The starting design was a nanobody of 115 residues, modelled against ribosome-binding factor A, a bacterial protein that helps the small ribosomal subunit mature. Every structure and every binding effect described here was computed, not measured. Residues are numbered sequentially along each chain, so the nanobody positions do not follow an antibody numbering scheme.

Target sequence: MAAKKSSTPNRGFKVADQIQRDLTELIRELKDPRIGMVTLQAVEVTPDYAHAKVFFSVLVGDADATQDALNQAAGFLRNGLFKRLHIHTVPTLHFMFDRTTERASDMNALIARAVASRSKDDDEA
Starting nanobody sequence: QVQLQESGGGLVQPGGSLRLSCAASGSSFSDYELGWYRQPPGKQREWVATITPGGDPFYADSVKGRFAISRDNAKNTVYLQMNDLKPEDTAVYYCNAYNPYGGSWGQGTQVTVSS

Co-folded model of the target and the binder:
């Protein structure tokens, strides 16, 4: 809610916010070792409520492995949402690593290397 | 961990039927949530149906009334009965199994609905 303030009632915002809260708890209950330390950044539900894109960041762990594992878990997590939301239709879940955070980190690293005058031959990314 | 193998795909005319099977190897089949997803040509994989360990089925709106998911824990197998098939059902169908400790996808089986 703090990140999204709306003076007009909107079913999409209510559903997306509830999904984000419930998914946070459901993911924390998973013991899948491929899933790193995940923070959900945003949930975007399509206008027809058929799909939800769930953007996440990873503090510790491999982002690609985490994304694959979360998408393998999507049906399980969707069913968990269904039990919690008590609605007729829960959107399918599509987990997407938040590339905006990754790009910011890459830019900071590039700036640091440029300052050191040692740029491209040593780059990790 | 759990290994999954789909079968039963093929070419069928519109209005026809197919039954997909997914055999699981490994322990604890009865603890898994099982599901079917599909990937239409050029599109992202989409959810089709899920069945809980307790046997409660759930379906995407696009397949309700035409598809039926079931599980046989004695045979470690989940099924998808697909009736009244339409060209838009053409896709690679994937079996999925997941519980809190992890899961897997099958390799996929092609279903083509065409005249």
């Amino acid at each position: 809610m703090a990140a999204k303030k709306s003076s007009t009632p909107n079913r999409g915002f209510k559903v997306a916010d509830q999904i984000q809260r419930d998914l946070t708890e459901l993911i924390r209950e998973l013991k899948d070792p491929r899933i790193g330390m995940v923070t959900l950044q945003a949930v975007e539900v399509t206008p027809d409520y058929a799909h939800a894109k769930v953007f996440f960041s990873v503090l510790v762990g491999d982002a690609d492995a985490t994304q694959d594992a979360l998408n393998q878990a999507a049906g399980f997590l969707r069913n968990g949402l269904f039990k919690r939301l008590h609605i007729h239709t829960v959107p399918t879940l599509h987990f997407m690593f938040d590339r905006t955070t990754e790009r910011a980190s890459d830019m900071n690293a590039l700036i640091a290397r440029a300052v050191a005058s040692r740029s491209k031959d040593d780059d990790e990314a | 961990q759990v290994q999954l193998q789909e079968s039963g795909g093929g070419l069928v005319q519109p209005g026809g039927s197919l039954r997909l099977s997914c055999a699981a190897s490994g322990s604890s089949f009865s603890d898994y949530e099982l599901g079917w997803y599909r990937q239409p040509p050029g599109k992202q994989r989409e959810w089709v149906a899920t069945i809980t360990p307790g046997g409660d089925p759930f379906y995407a709106d696009s397949v309700k009334g035409r598809f039926a998911i079931s599980r046989d824990n004695a045979k470690n197998t989940v099924y998808l009965q697909m009736n009244d098939l339409k060209p838009e059902d053409t896709a690679v169908y994937y079996c999925n199994a997941y519980n809190p400790y992890g899961g897997s996808w099958g390799q996929g089986t092609q279903v083509t609905v065409s005249s």

In the model, the nanobody sat across a helical stretch of the target running from N71 to F82, with one edge reaching the loop at L30, K31 and D32 and another reaching T92 on a strand. CDR3 supplied much of the contact. Y98 lay against L30, D32, Q72, A73 and F76 and hydrogen-bonded to D32. P100 shared backbone hydrogen bonds with K31 and D32 and touched F76, Y101 rested on K31, and the side chain of N96 hydrogen-bonded to the backbone of Q72. From CDR1, E33 met F76 and N79, with a hydrogen bond to N79. F58 in CDR2 lay against N79 and F82. The framework took part too: Y37 hydrogen-bonded to the backbone of G75, W47 covered R78 and T92, and W105 covered Q72. This design was the first reference.

The first variant carried G103→L, in CDR3, and was far inferior to the reference by the score. G103 had come only marginally near the target's R34 and Q72. With leucine there, the model no longer settled on a reliable placement of the nanobody, so no new contacts could be read. Glycine has no side chain, and the likeliest reason is that leucine's bulk did not fit in the tight space beside Q72. The reference was unchanged.

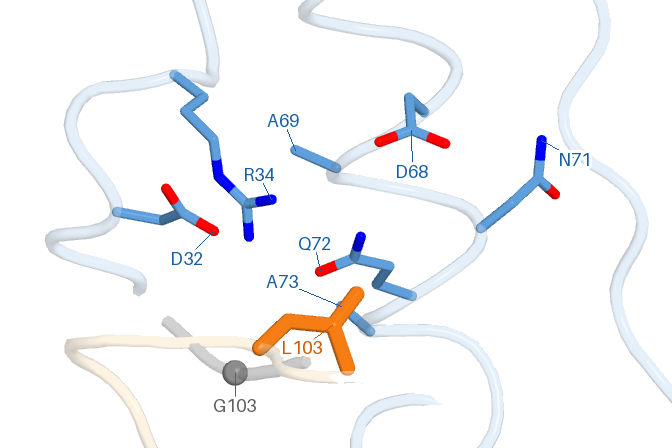
Close-up of G103→L laid onto the earlier design's pose, with the old side chain in gray, the new one in orange and target residues including R34, N71 and Q72 in blue. Dashes in these pictures mark polar contacts in a single prediction; a bond that most other predictions lack is treated as absent in the text.

The next variant, E33→H in CDR1, had a far lower predicted affinity than the reference. In the reference, the acidic side chain of E33 lay against the target's F76 and N79 and hydrogen-bonded to N79. The histidine variant gave no dependable pose, so the fate of those contacts is unknown. Histidine is polar and can also hydrogen-bond, but it lacks glutamate's negative charge, and that loss may have mattered here. E33 stayed.

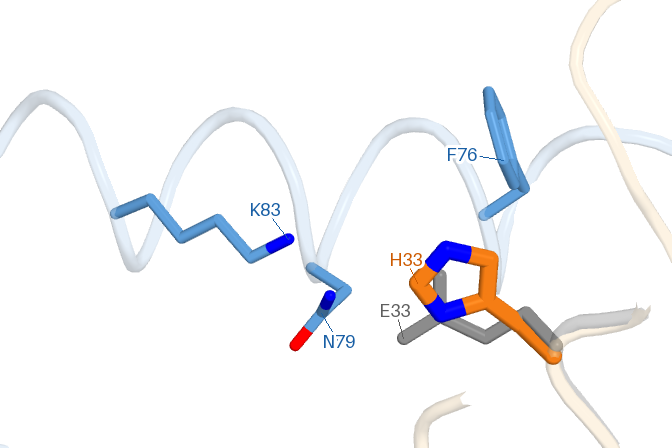
Close-up of E33→H laid onto the earlier design's pose, with target residues F76, N79 and K83 drawn.

Y98→G, in CDR3, was strongly disfavored by the calculation. Y98 had been the broadest contact in the loop, touching L30, D32, Q72, A73 and F76 of the target and hydrogen-bonding to D32. Glycine has no side chain with which to make any of these contacts, and the model found no trustworthy arrangement for the variant. Glycine also gives the backbone more freedom, which may have loosened the loop. The tyrosine was retained.

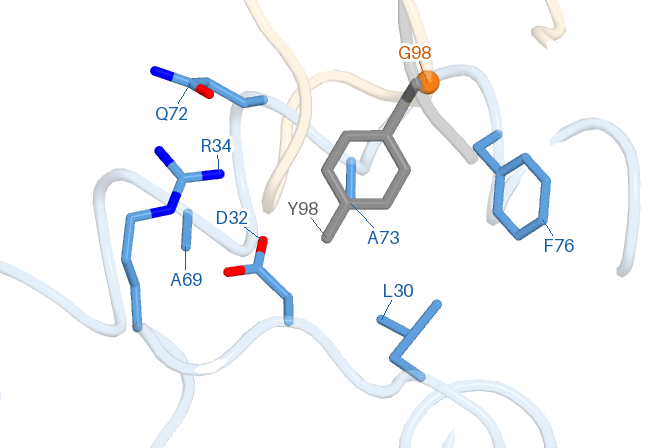
Close-up of Y98→G laid onto the earlier design's pose, with target residues including L30, D32, Q72 and F76 drawn.

At the same position, Y98→F was predicted to weaken binding by a large margin. Phenylalanine keeps the aromatic ring but has no hydroxyl, so it could not have replaced the hydrogen bond to the target's D32. The pose was again unreliable. Losing one polar group beside an acidic residue is an unfavorable change on its face, but the contacts do not account for so large a fall. The reference still carried Y98.

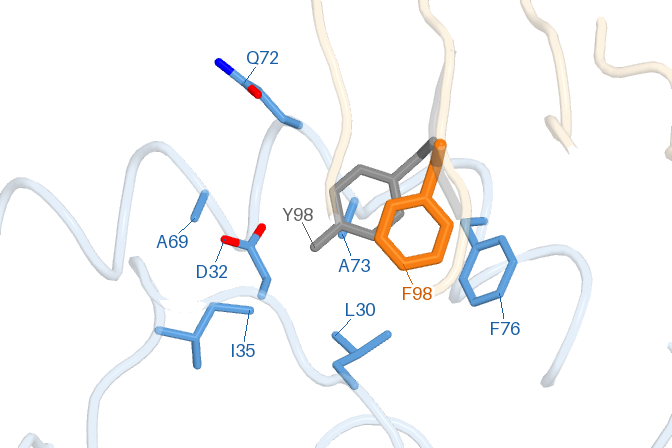
Close-up of Y98→F laid onto the earlier design's pose, with target residues including D32, Q72, A73 and F76 drawn.

N99→Q, one residue further along CDR3, was far inferior by the score. N99 had made only a slight approach to the target's F76. Glutamine carries the same amide group on a side chain one carbon longer, a modest change in chemistry, yet the model lost its confident placement. So small a contact does not explain the result; the extra length may have disturbed the loop itself. N99 was kept.

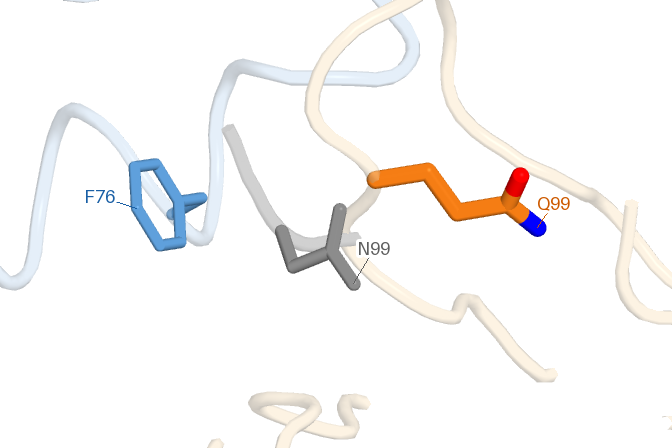
Close-up of N99→Q laid onto the earlier design's pose, with target residue F76 drawn.

G103→R returned to the CDR3 glycine, and its predicted affinity was far lower than that of the reference. The original residue had only skirted the target's R34 and Q72. Arginine is long and positively charged, and no reliable pose emerged. Its size was probably a problem where glycine had left little room, and a positive charge near R34 would not have helped. G103 remained in the reference.

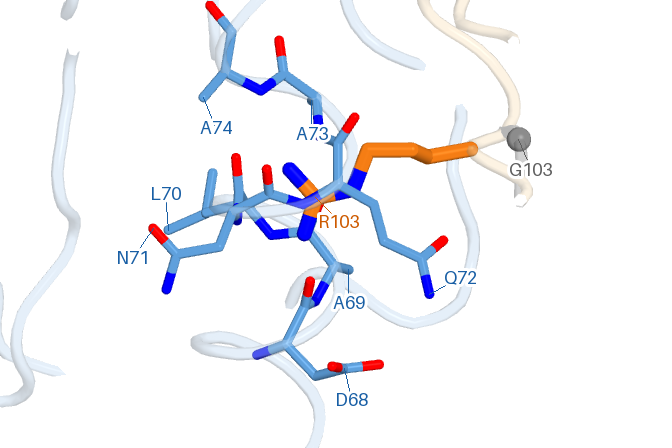
Close-up of G103→R laid onto the earlier design's pose, with target residues including D68, N71, Q72 and A73 drawn.

With S104→P, next to that glycine in CDR3, predicted affinity fell steeply. S104 had been at the margin of the interface, close to the target's Q72 without a substantial contact. The proline variant had no pose that could be trusted. Proline restricts the backbone, so a plausible reading is that it altered the shape of the loop and not any one contact with the target. The serine stayed in place.

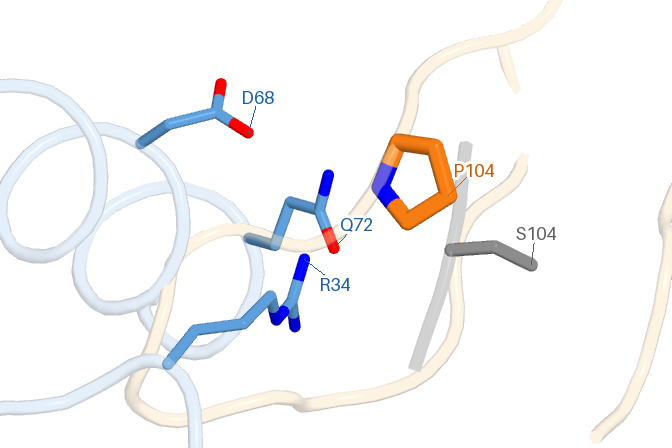
Close-up of S104→P laid onto the earlier design's pose, with target residues R34, D68 and Q72 drawn.

G103→N placed a mid-sized polar side chain at the same CDR3 glycine, and the calculation disfavored it heavily. Asparagine could in principle hydrogen-bond with the target's Q72, which lay nearby, but the model produced no dependable complex in which to look for such a bond. Added size beside Q72 remained the simplest explanation, since asparagine, too, is bulkier than glycine. The reference did not change.

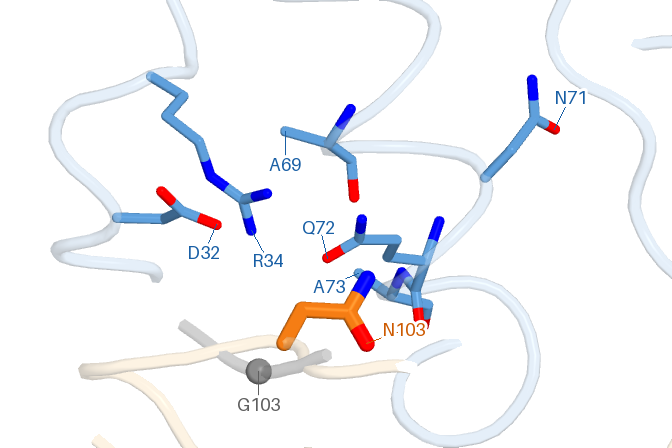
Close-up of G103→N laid onto the earlier design's pose, with target residues including D32, R34, N71 and Q72 drawn.

Y98→D, back at the CDR3 tyrosine, was predicted to weaken binding severely. The substitution exchanged a large aromatic side chain for a short acidic one, at a spot where the tyrosine had hydrogen-bonded to the target's D32. The model could not place the variant with confidence. Two negative charges close together would be expected to repel, which may have contributed. Y98 was carried on.

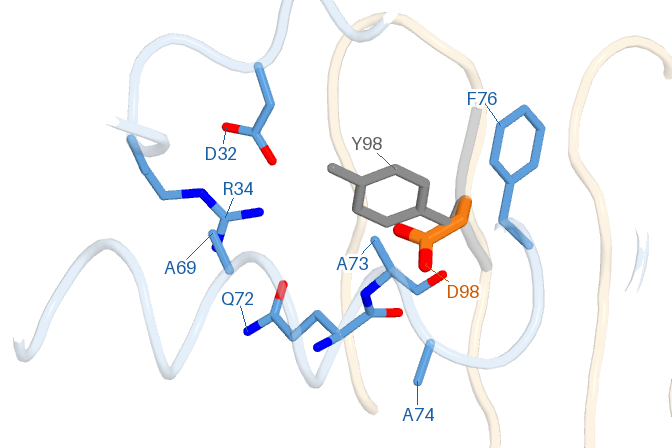
Close-up of Y98→D laid onto the earlier design's pose, with target residues including D32, Q72, A73 and F76 drawn.

Y98→R tested the opposite charge there, and the variant was far inferior to the reference by the score. A positive side chain might have been expected to suit the target's D32, but no reliable pose showed such a pairing. The tyrosine had also rested against A73 and F76, and placing a charge beside those nonpolar side chains may have been costly. The reference held.

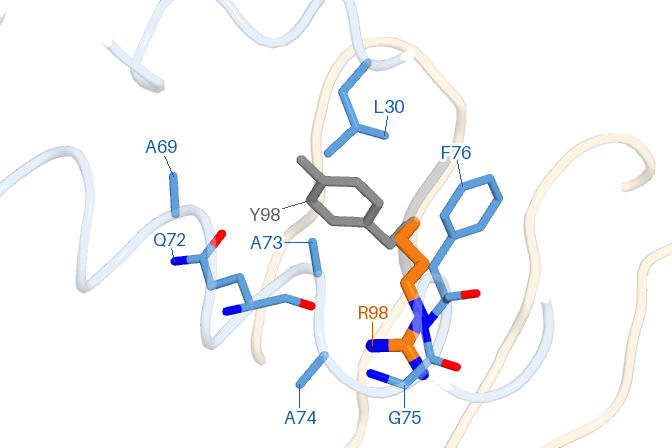
Close-up of Y98→R laid onto the earlier design's pose, with target residues including L30, Q72, A73 and F76 drawn.

Y98→A cut the same CDR3 side chain back to a single methyl group, and its predicted affinity was far higher than that of the reference. Alanine kept only the contact with the target's A73, giving up L30, D32, Q72 and F76 and the hydrogen bond to D32. Elsewhere, Y37 came to rest against T92, the backbone of W47 hydrogen-bonded to T92, and the side chain of W105 hydrogen-bonded to the backbone of N71, while F58 lost its contact with N79. A small nonpolar residue suits A73, and its size may have let the nanobody settle closer along the framework side. That is only an inference, and it does not fully explain why glycine, smaller still, had fared so badly. This variant became the reference, with A98.

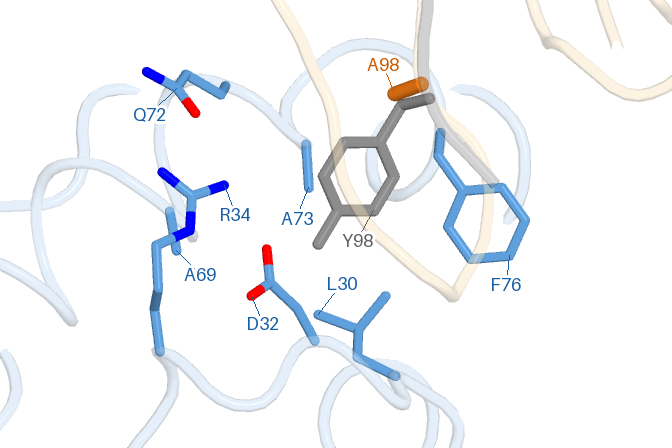
Close-up of Y98→A, with target residues including L30, D32, Q72, A73 and F76 drawn.

E33→V, made on the A98 reference, was disfavored by a wide margin. The CDR1 glutamate still touched the target's F76 and N79 and hydrogen-bonded to N79. Valine is nonpolar and could not have made that bond, though it might have suited F76. The model gave no confident placement. Loss of the polar, charged group opposite N79 is a reasonable explanation, and E33 was kept.

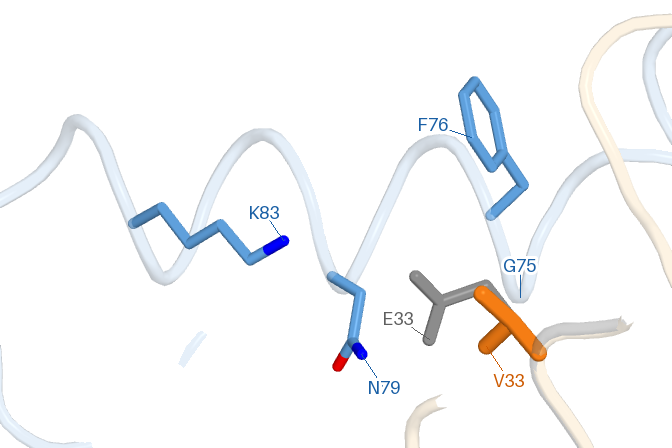
Close-up of E33→V laid onto the earlier design's pose, with target residues G75, F76, N79 and K83 drawn.

P100→L, in CDR3, was inferior by the score, by a clear but not extreme margin. Here the pose could be read. Leucine kept the contact with the target's F76 and the backbone hydrogen bonds with K31 and D32, and it added contacts with E29 and L30. On contacts alone this looked like an improvement, so they do not explain the lower predicted affinity. The reference kept P100.

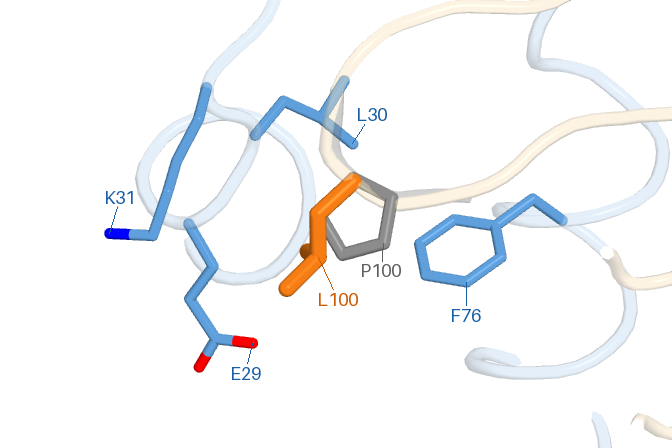
Close-up of P100→L, with target residues E29, L30, K31 and F76 drawn.

T50→G, in CDR2, was superior to the reference by the score, by a clear margin. T50 had come only slightly near the target's R78 and N79, and glycine made no lasting contact with the target at all. Little was given up, but the contacts do not show what was gained. The threonine may have been mildly crowded there. G50 joined A98 in the reference.

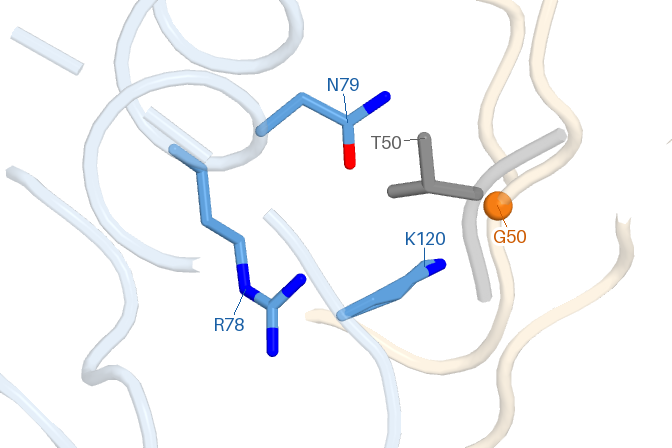
Close-up of T50→G, with target residues R78, N79 and K120 drawn.

P100→R, at the CDR3 position beside K31, was predicted to strengthen binding, again by a clear margin. Arginine kept the contact with the target's F76 and the backbone hydrogen bond with K31, lost the one with D32, and gained contact with K31's side chain. It also brought a positive charge close to that lysine, which should be unfavorable. The long side chain's added contact may have outweighed the repulsion, but the balance cannot be read from the contacts. The reference now carried G50, A98 and R100.

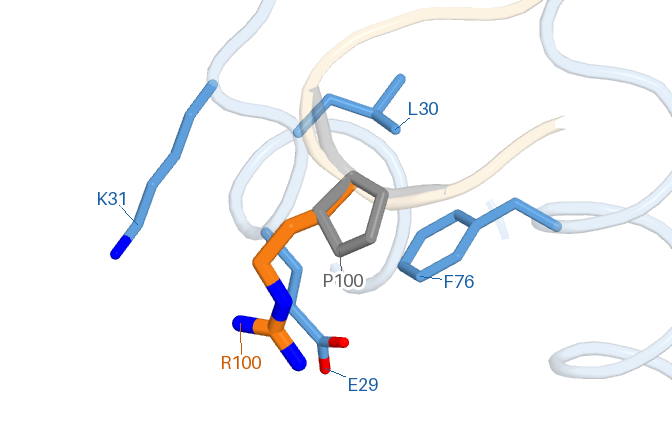
Close-up of P100→R, with target residues E29, L30, K31 and F76 drawn.

G103→S, made on that reference, was strongly disfavored by the calculation. The CDR3 glycine was still only grazing the target, near D32, R34 and Q72. Serine is among the smallest side chains, yet the model again lost a trustworthy pose. This fits a position with almost no room to spare, although a change in the loop's own backbone could have had the same effect. G103 stayed.

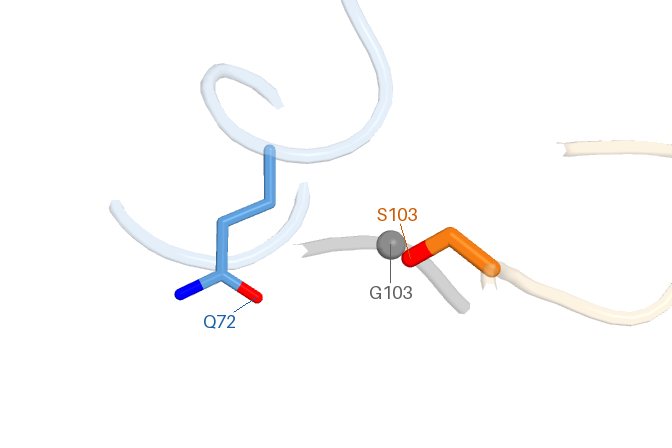
Close-up of G103→S, with target residue Q72 drawn.

The best design by prediction was therefore the starting nanobody with T50→G/Y98→A/P100→R, far superior to the start by the score and modelled with a confident interface.

Final nanobody sequence: QVQLQESGGGLVQPGGSLRLSCAASGSSFSDYELGWYRQPPGKQREWVAGITPGGDPFYADSVKGRFAISRDNAKNTVYLQMNDLKPEDTAVYYCNAANRYGGSWGQGTQVTVSS

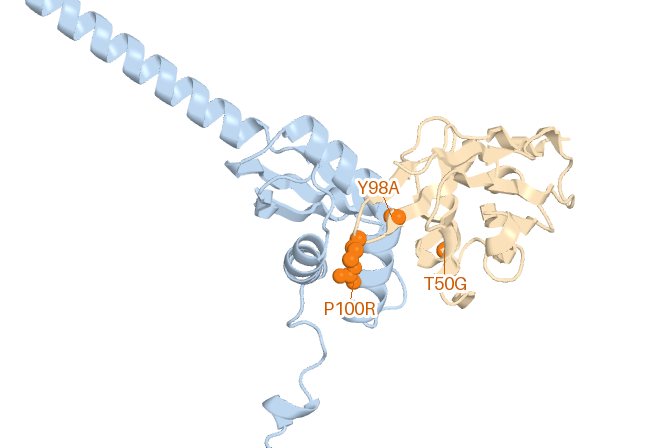
The whole final complex, with the target in pale blue, the nanobody in pale orange and the side chains that differ from the start shown as orange spheres.

For this target, the predictions favored a nanobody that lay along the helical surface from N71 to F82 and held the edge near K31 and T92. At position 33 they favored glutamate, which met G75, F76 and N79 and hydrogen-bonded to N79; neither histidine nor valine replaced it. At position 98, facing A73 and F76, they favored alanine. Glycine, phenylalanine, tyrosine, aspartate and arginine all ranked far below it, so a small nonpolar side chain is the safest choice there, and glycine should not be taken as its equivalent. At position 100, beside K31 and F76, arginine was preferred to proline and proline to leucine, despite the nearby lysine; whether other long or charged side chains would do as well was not tested.

Some positions mattered without touching the target much. Glycine at 103 was preferred to leucine, arginine, asparagine and serine, so any side chain there is best avoided. N99 and S104 were each tested with only one replacement, glutamine and proline, and both were strongly disfavored, which argues for leaving them alone. Glycine at 50 was favored over threonine for reasons the contacts leave open.

The rest of the final interface came from residues that were never varied, so their value is inferred only from the model. The aromatic side chains of Y37, W47, F58 and W105 covered T92, R78, F82, and Q72 with A74, respectively. N96 hydrogen-bonded to the backbone of Q72 and G75, Q44 hydrogen-bonded to H94, and Y101 rested on K31. Keeping these large aromatic and polar groups while making small changes around them is the course most consistent with the predictions.